Biochemist: The target is a protein kinase domain-containing protein from Peronosporaceae, possibly just one domain of it: MQEVRSIFGLLWQLHANGLVHGDPRPPNVILYEERPLWIDHVEVQEASPHLREIDVEILTRSILSISRTVLLDPALKQLIDNYAKSATQEDMNLLAEEVYQCLVISN

The starting minibinder is: MKRLLVELYKEFQREKSPLIRQLHLLDPENAKAVFDGLVRVYDAFFQQSGAIRASGGGDPEKAVRELRKQYKKDLKEIEKFIRRHRRQ

Which site are we looking at?

Structural biologist: It includes the target's helical Leu14 and Asn17, strand residues Ile30, Tyr32, Arg35 and Leu37, and loop residues Leu19 and Ile39 through Glu46. The starting binder cannot be placed on the target reliably. All structures and outcomes here are computed, so real binding may differ.

Biochemist: What does Phe35→Ile do in the binder's second helix?

Structural biologist: It is predicted to bind more weakly, so the start remains the running best. A branched side chain replaces a flat ring, but with neither version reliably docked, contacts cannot explain the result.

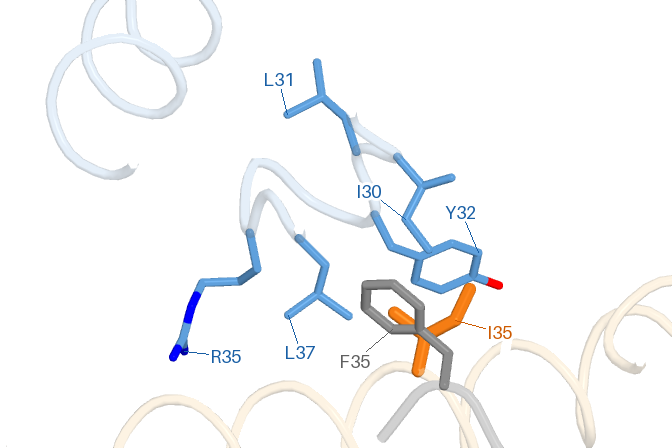
Phe35→Ile near target Ile30, Tyr32 and Leu37, with the old side chain gray, the new one orange and target residues blue. Here and below, any dashes link polar atoms that lie close in one sampled model; some don't hold up in repeat predictions, and the text doesn't count them.

Biochemist: And Ser17→Glu and Arg21→Thr in the first helix, with Tyr42→Trp in the second?

Structural biologist: The calculation disfavors the set, and it is dropped. It makes the first helix more negative and enlarges a ring, but placement stays uncertain and no single mutation can be blamed.

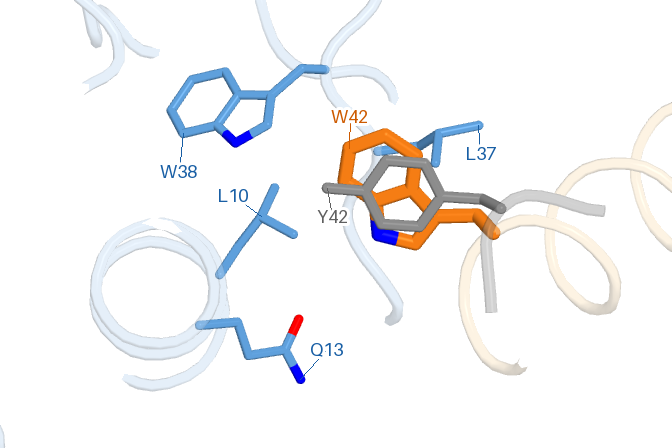
Tyr42→Trp with target Leu10, Gln13, Leu37 and Trp38.

Biochemist: What about Tyr9→Phe and Lys16→Leu, both in the first helix?

Structural biologist: Predicted binding is about the same, so the start stays. Removing a hydroxyl and a positive charge still yields no dependable interface.

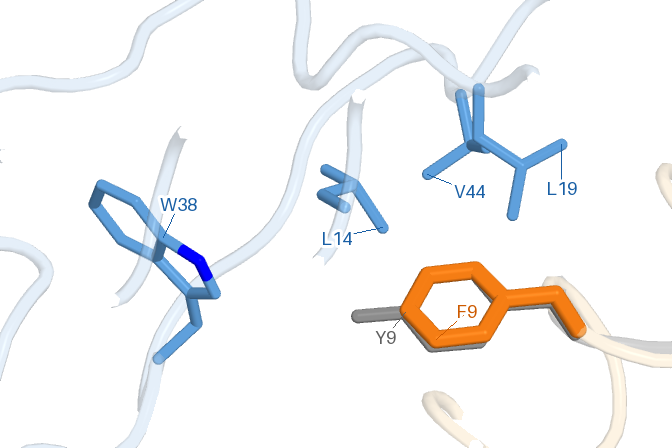
Tyr9→Phe with target Leu14, Leu19, Trp38 and Val44.

Biochemist: How do Tyr9→Asp, Phe35→Tyr and Leu38→Val fare?

Structural biologist: Together they are expected to hurt and are discarded. All reduce hydrophobic character, though without a settled binding position I cannot say whether that is why.

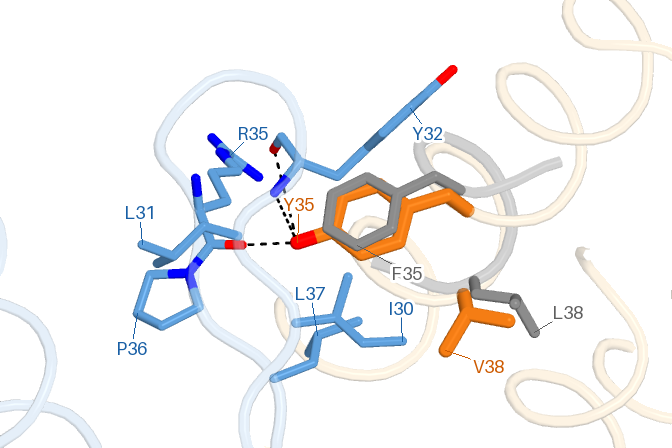
Phe35→Tyr and Leu38→Val with target Ile30, Tyr32, Arg35 and Leu37.

Biochemist: What happens with Val39→Phe, in the second helix?

Structural biologist: It is predicted to bind more tightly and becomes the running best. The binder now takes a defined position, with Phe39 against target Arg35 and Leu37. The ring probably reaches nonpolar surface that valine is too short to cover.

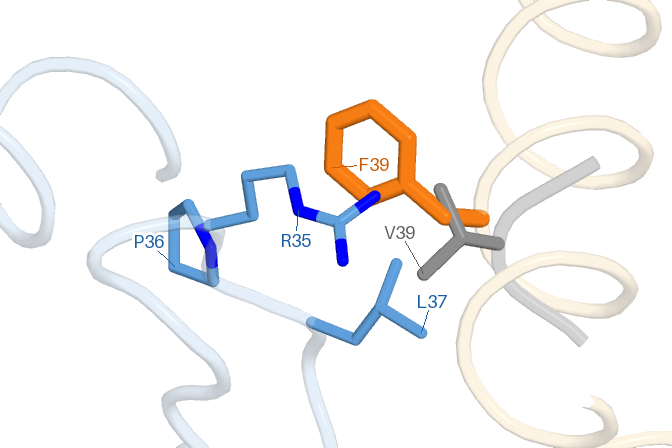
Val39→Phe with target Arg35, Pro36 and Leu37.

Biochemist: And Ser49→Phe, farther along that helix?

Structural biologist: The calculation strongly favors it, and it is carried forward. Ser49 hydrogen-bonds to target Asn17, whereas phenylalanine lies against both Asn17 and Leu19. Binder Gly50 loses its backbone hydrogen bond to Asn17, and binder Phe46 leaves target Leu14. Burying more nonpolar surface seems to outweigh those losses.

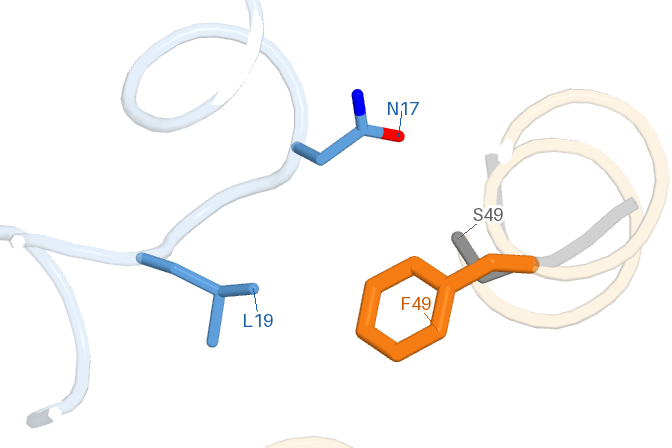
Ser49→Phe with target Asn17 and Leu19.

Biochemist: What comes of Tyr9→Ile, Phe39→Met and Phe49→Leu?

Structural biologist: That variant is predicted to bind far more weakly and is set aside. In the running best, Tyr9 contacts target Leu14, Leu19, His41 and Val44 and hydrogen-bonds to His41. With its ring and both phenylalanines replaced, the binder loses its defined position. Hydrophobicity alone seems insufficient, though the individual effects are inseparable.

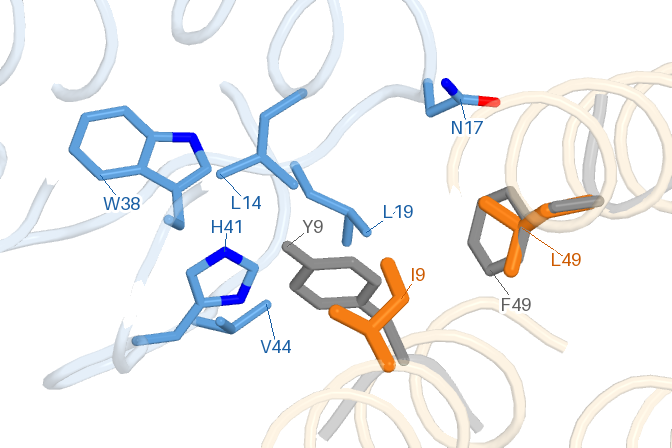
Tyr9→Ile and Phe49→Leu with target Leu14, Asn17, Leu19, His41 and Val44.

Biochemist: What about Gln13→Gly and Glu15→Asp in the first helix, plus Phe46→Met?

Structural biologist: They are expected to help, and all join the running best. Glycine only grazes target His41, where glutamine rested against it. Met46 keeps the contact with target Asn17 but gives up target Gln13, and position 15 stays off the interface. Binder Val6 and Ile20 also lose contact with target Val44 and Leu37, respectively. These losses do not explain the gain, and no mutation can take sole credit.

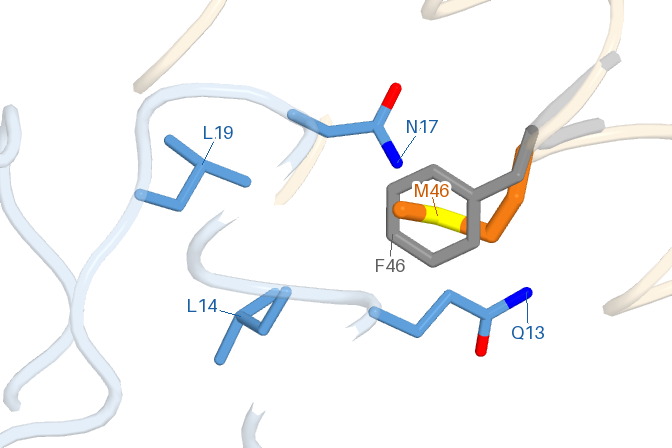
Phe46→Met with target Gln13, Leu14, Asn17 and Leu19.

Biochemist: Then Tyr9→Arg, Gly13→His and Phe35→Tyr?

Structural biologist: The calculation strongly disfavors them, so the running best stands. Docking becomes unreliable. Plausible causes include a charge in Tyr9's largely nonpolar patch, crowding at target His41, or an added hydroxyl where Phe35 meets target Ile30, Tyr32, Arg35 and Leu37.

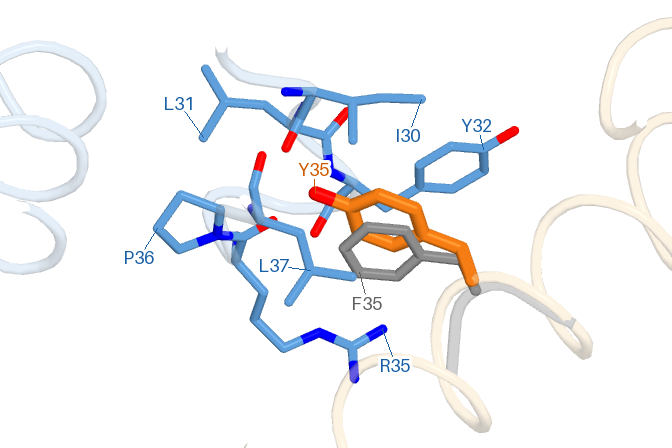
Phe35→Tyr, laid onto the earlier design's pose, with target Ile30, Tyr32, Arg35 and Leu37.

Biochemist: What does Ser17→Thr do?

Structural biologist: It leaves predicted binding essentially unchanged and is not kept. Either hydroxyl hydrogen-bonds to the backbone of target Ile39. Threonine adds nonpolar contact with that residue, to no evident benefit.

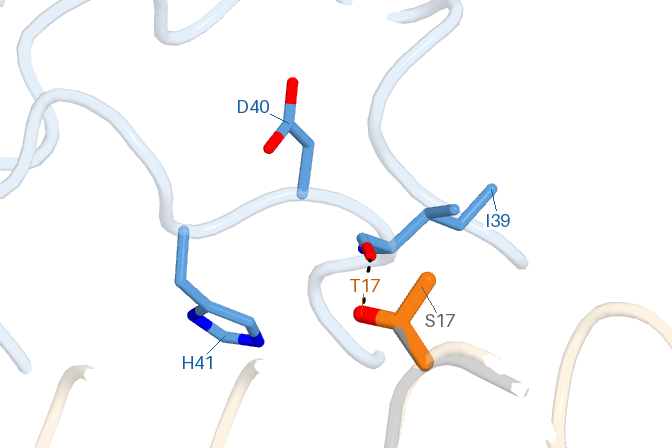
Ser17→Thr with target Ile39, Asp40 and His41.

Biochemist: And Ser17→Thr together with Lys2→Ala, at the start of the first helix?

Structural biologist: The calculation is indifferent, so neither is adopted. Thr17 behaves as before, and Ala2 sits against target Glu46, which the lysine only brushes. The lysine's charge seems to contribute little in this design.

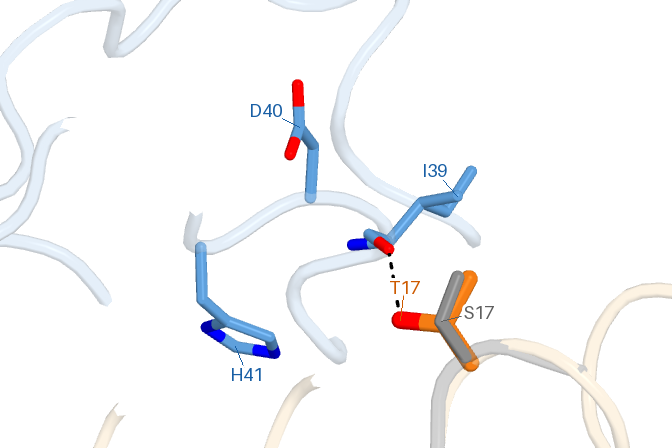
Ser17→Thr with target Ile39, Asp40 and His41.

Biochemist: How about Lys80→Arg, in the third helix?

Structural biologist: It is expected neither to help nor to hurt, and lysine stays. The charge is conserved, and neither side chain has a lasting contact with the target.

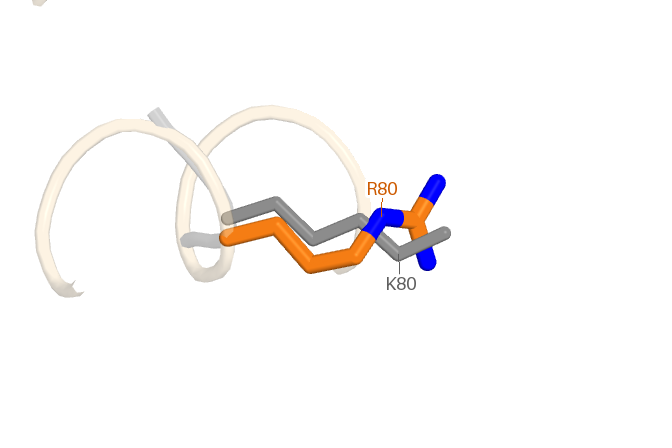
Lys80→Arg, with no target residue close enough to draw.

Biochemist: What about Ala31→Tyr and Phe35→Met, in the second helix?

Structural biologist: The pair is predicted to bind more tightly and becomes the running best. Tyr31 lies against target Tyr32, which alanine hardly reaches. Met35 retains target Ile30 and Tyr32 but releases Arg35 and Leu37. Binder Lys32 no longer sits close to the like-charged target Arg35.

In the first helix, Val6 regains target Val44, and the Tyr9 side-chain and Ser17 hydrogen bonds give way to backbone hydrogen bonds from Tyr9 and Gly13 to target His41. Aromatic contact, reduced repulsion and this resettling could all contribute, and neither mutation is tested alone.

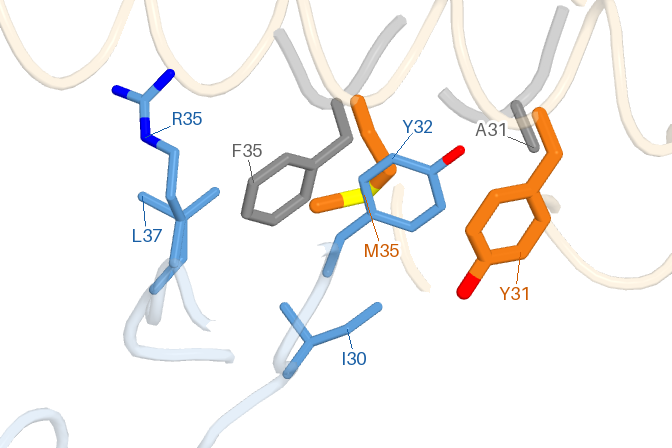
Ala31→Tyr and Phe35→Met with target Ile30, Tyr32, Arg35 and Leu37.

Biochemist: And Tyr9→Thr with Phe39→Met?

Structural biologist: They are expected to hurt badly and are dropped. Thr9 keeps most of tyrosine's partners but loses target Leu14. Met39 holds target Arg35 but loses Tyr32 and Leu37. Binder Gly13 and Lys16 also lose hydrogen bonds to target His41. New contacts from binder Phe12 to His41 and binder Tyr42 to target Leu10 apparently cannot compensate.

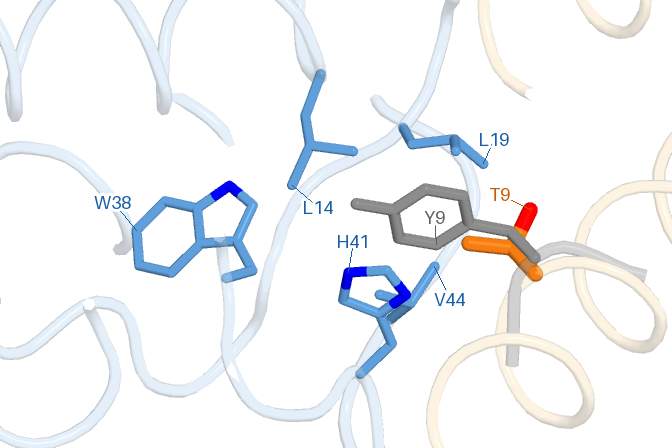
Tyr9→Thr with target Leu14, Leu19, His41 and Val44.

Biochemist: What does Gly13→Asn do alone?

Structural biologist: Binding is predicted to be weaker, so glycine stays. Asparagine touches target His41 and hydrogen-bonds to it, replacing glycine's backbone bond. However, binder Tyr9 and Lys16 lose their hydrogen bonds to His41, and Lys16 also loses the one to the target Ile39 backbone. A side chain here probably holds the helix away from the loop.

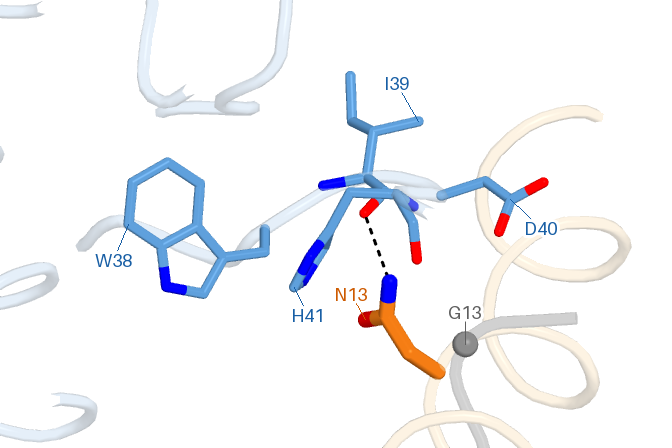
Gly13→Asn with target Trp38, Ile39, Asp40 and His41.

Biochemist: And Tyr9→Leu?

Structural biologist: It is strongly disfavored by the calculation and is not kept. Leucine still meets target His41 and Val44, but loses Leu14, Leu19 and the backbone hydrogen bond to His41. Binder Val6, Gly13 and Met46 lose contacts too, while Phe39 and Tyr42 gain some. Tyrosine's long ring probably bridges the target's helix and loop, steadying the whole interface.

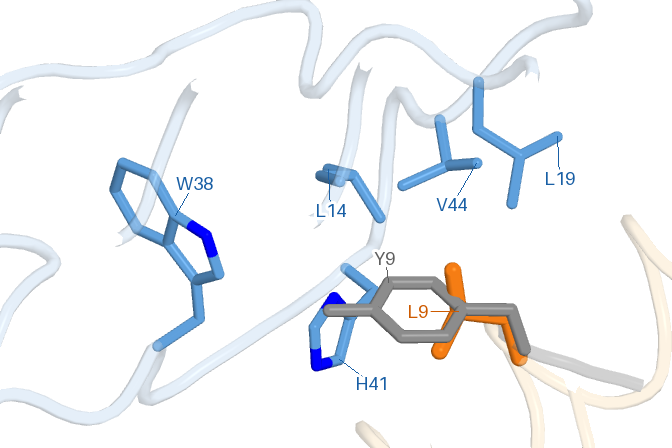
Tyr9→Leu with target Leu14, Leu19, His41 and Val44.

Biochemist: Which design is best overall?

Structural biologist: The one carrying Gln13→Gly, Glu15→Asp, Ala31→Tyr, Phe35→Met, Val39→Phe, Phe46→Met and Ser49→Phe. It is predicted to bind far more tightly than the start, with a confidently modelled interface: MKRLLVELYKEFGRDKSPLIRQLHLLDPENYKAVMDGLFRVYDAFMQQFGAIRASGGGDPEKAVRELRKQYKKDLKEIEKFIRRHRRQ

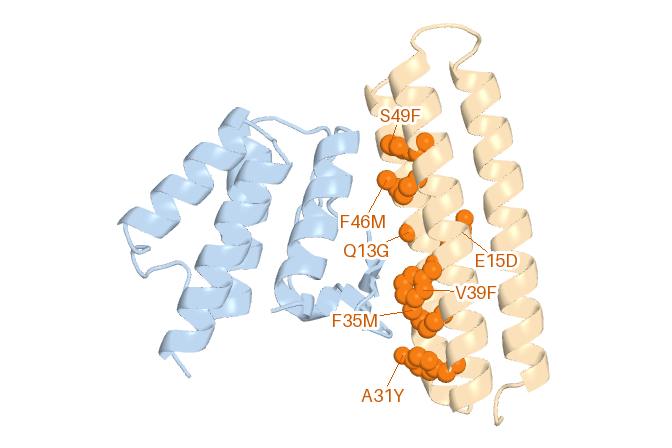
The final complex, with the target pale blue, the binder pale orange and side chains that differ from the start as orange spheres.

Biochemist: So what does this target want from a binder?

Structural biologist: The predictions favor well-placed aromatic rings: binder Tyr9 across target Leu14, Leu19, His41 and Val44, Phe39 on target Tyr32, Arg35 and Leu37, and Phe49 on target Asn17 and Leu19. Binder Tyr31 and Met35 are favored as a pair around target Tyr32. Glycine suits position 13, apparently letting the binder's backbone and Lys16 hydrogen-bond to the target's His41 loop.

The final model also has salt bridges from binder Lys2, Arg21 and Asp43 to target Glu46, Asp40 and Arg35, respectively, though no trial isolates their value. The predictions argue against replacing the ring at position 9 with an aliphatic side chain, shrinking the rings at 39 and 49, or adding bulk at 13, even when it brings a hydrogen bond of its own.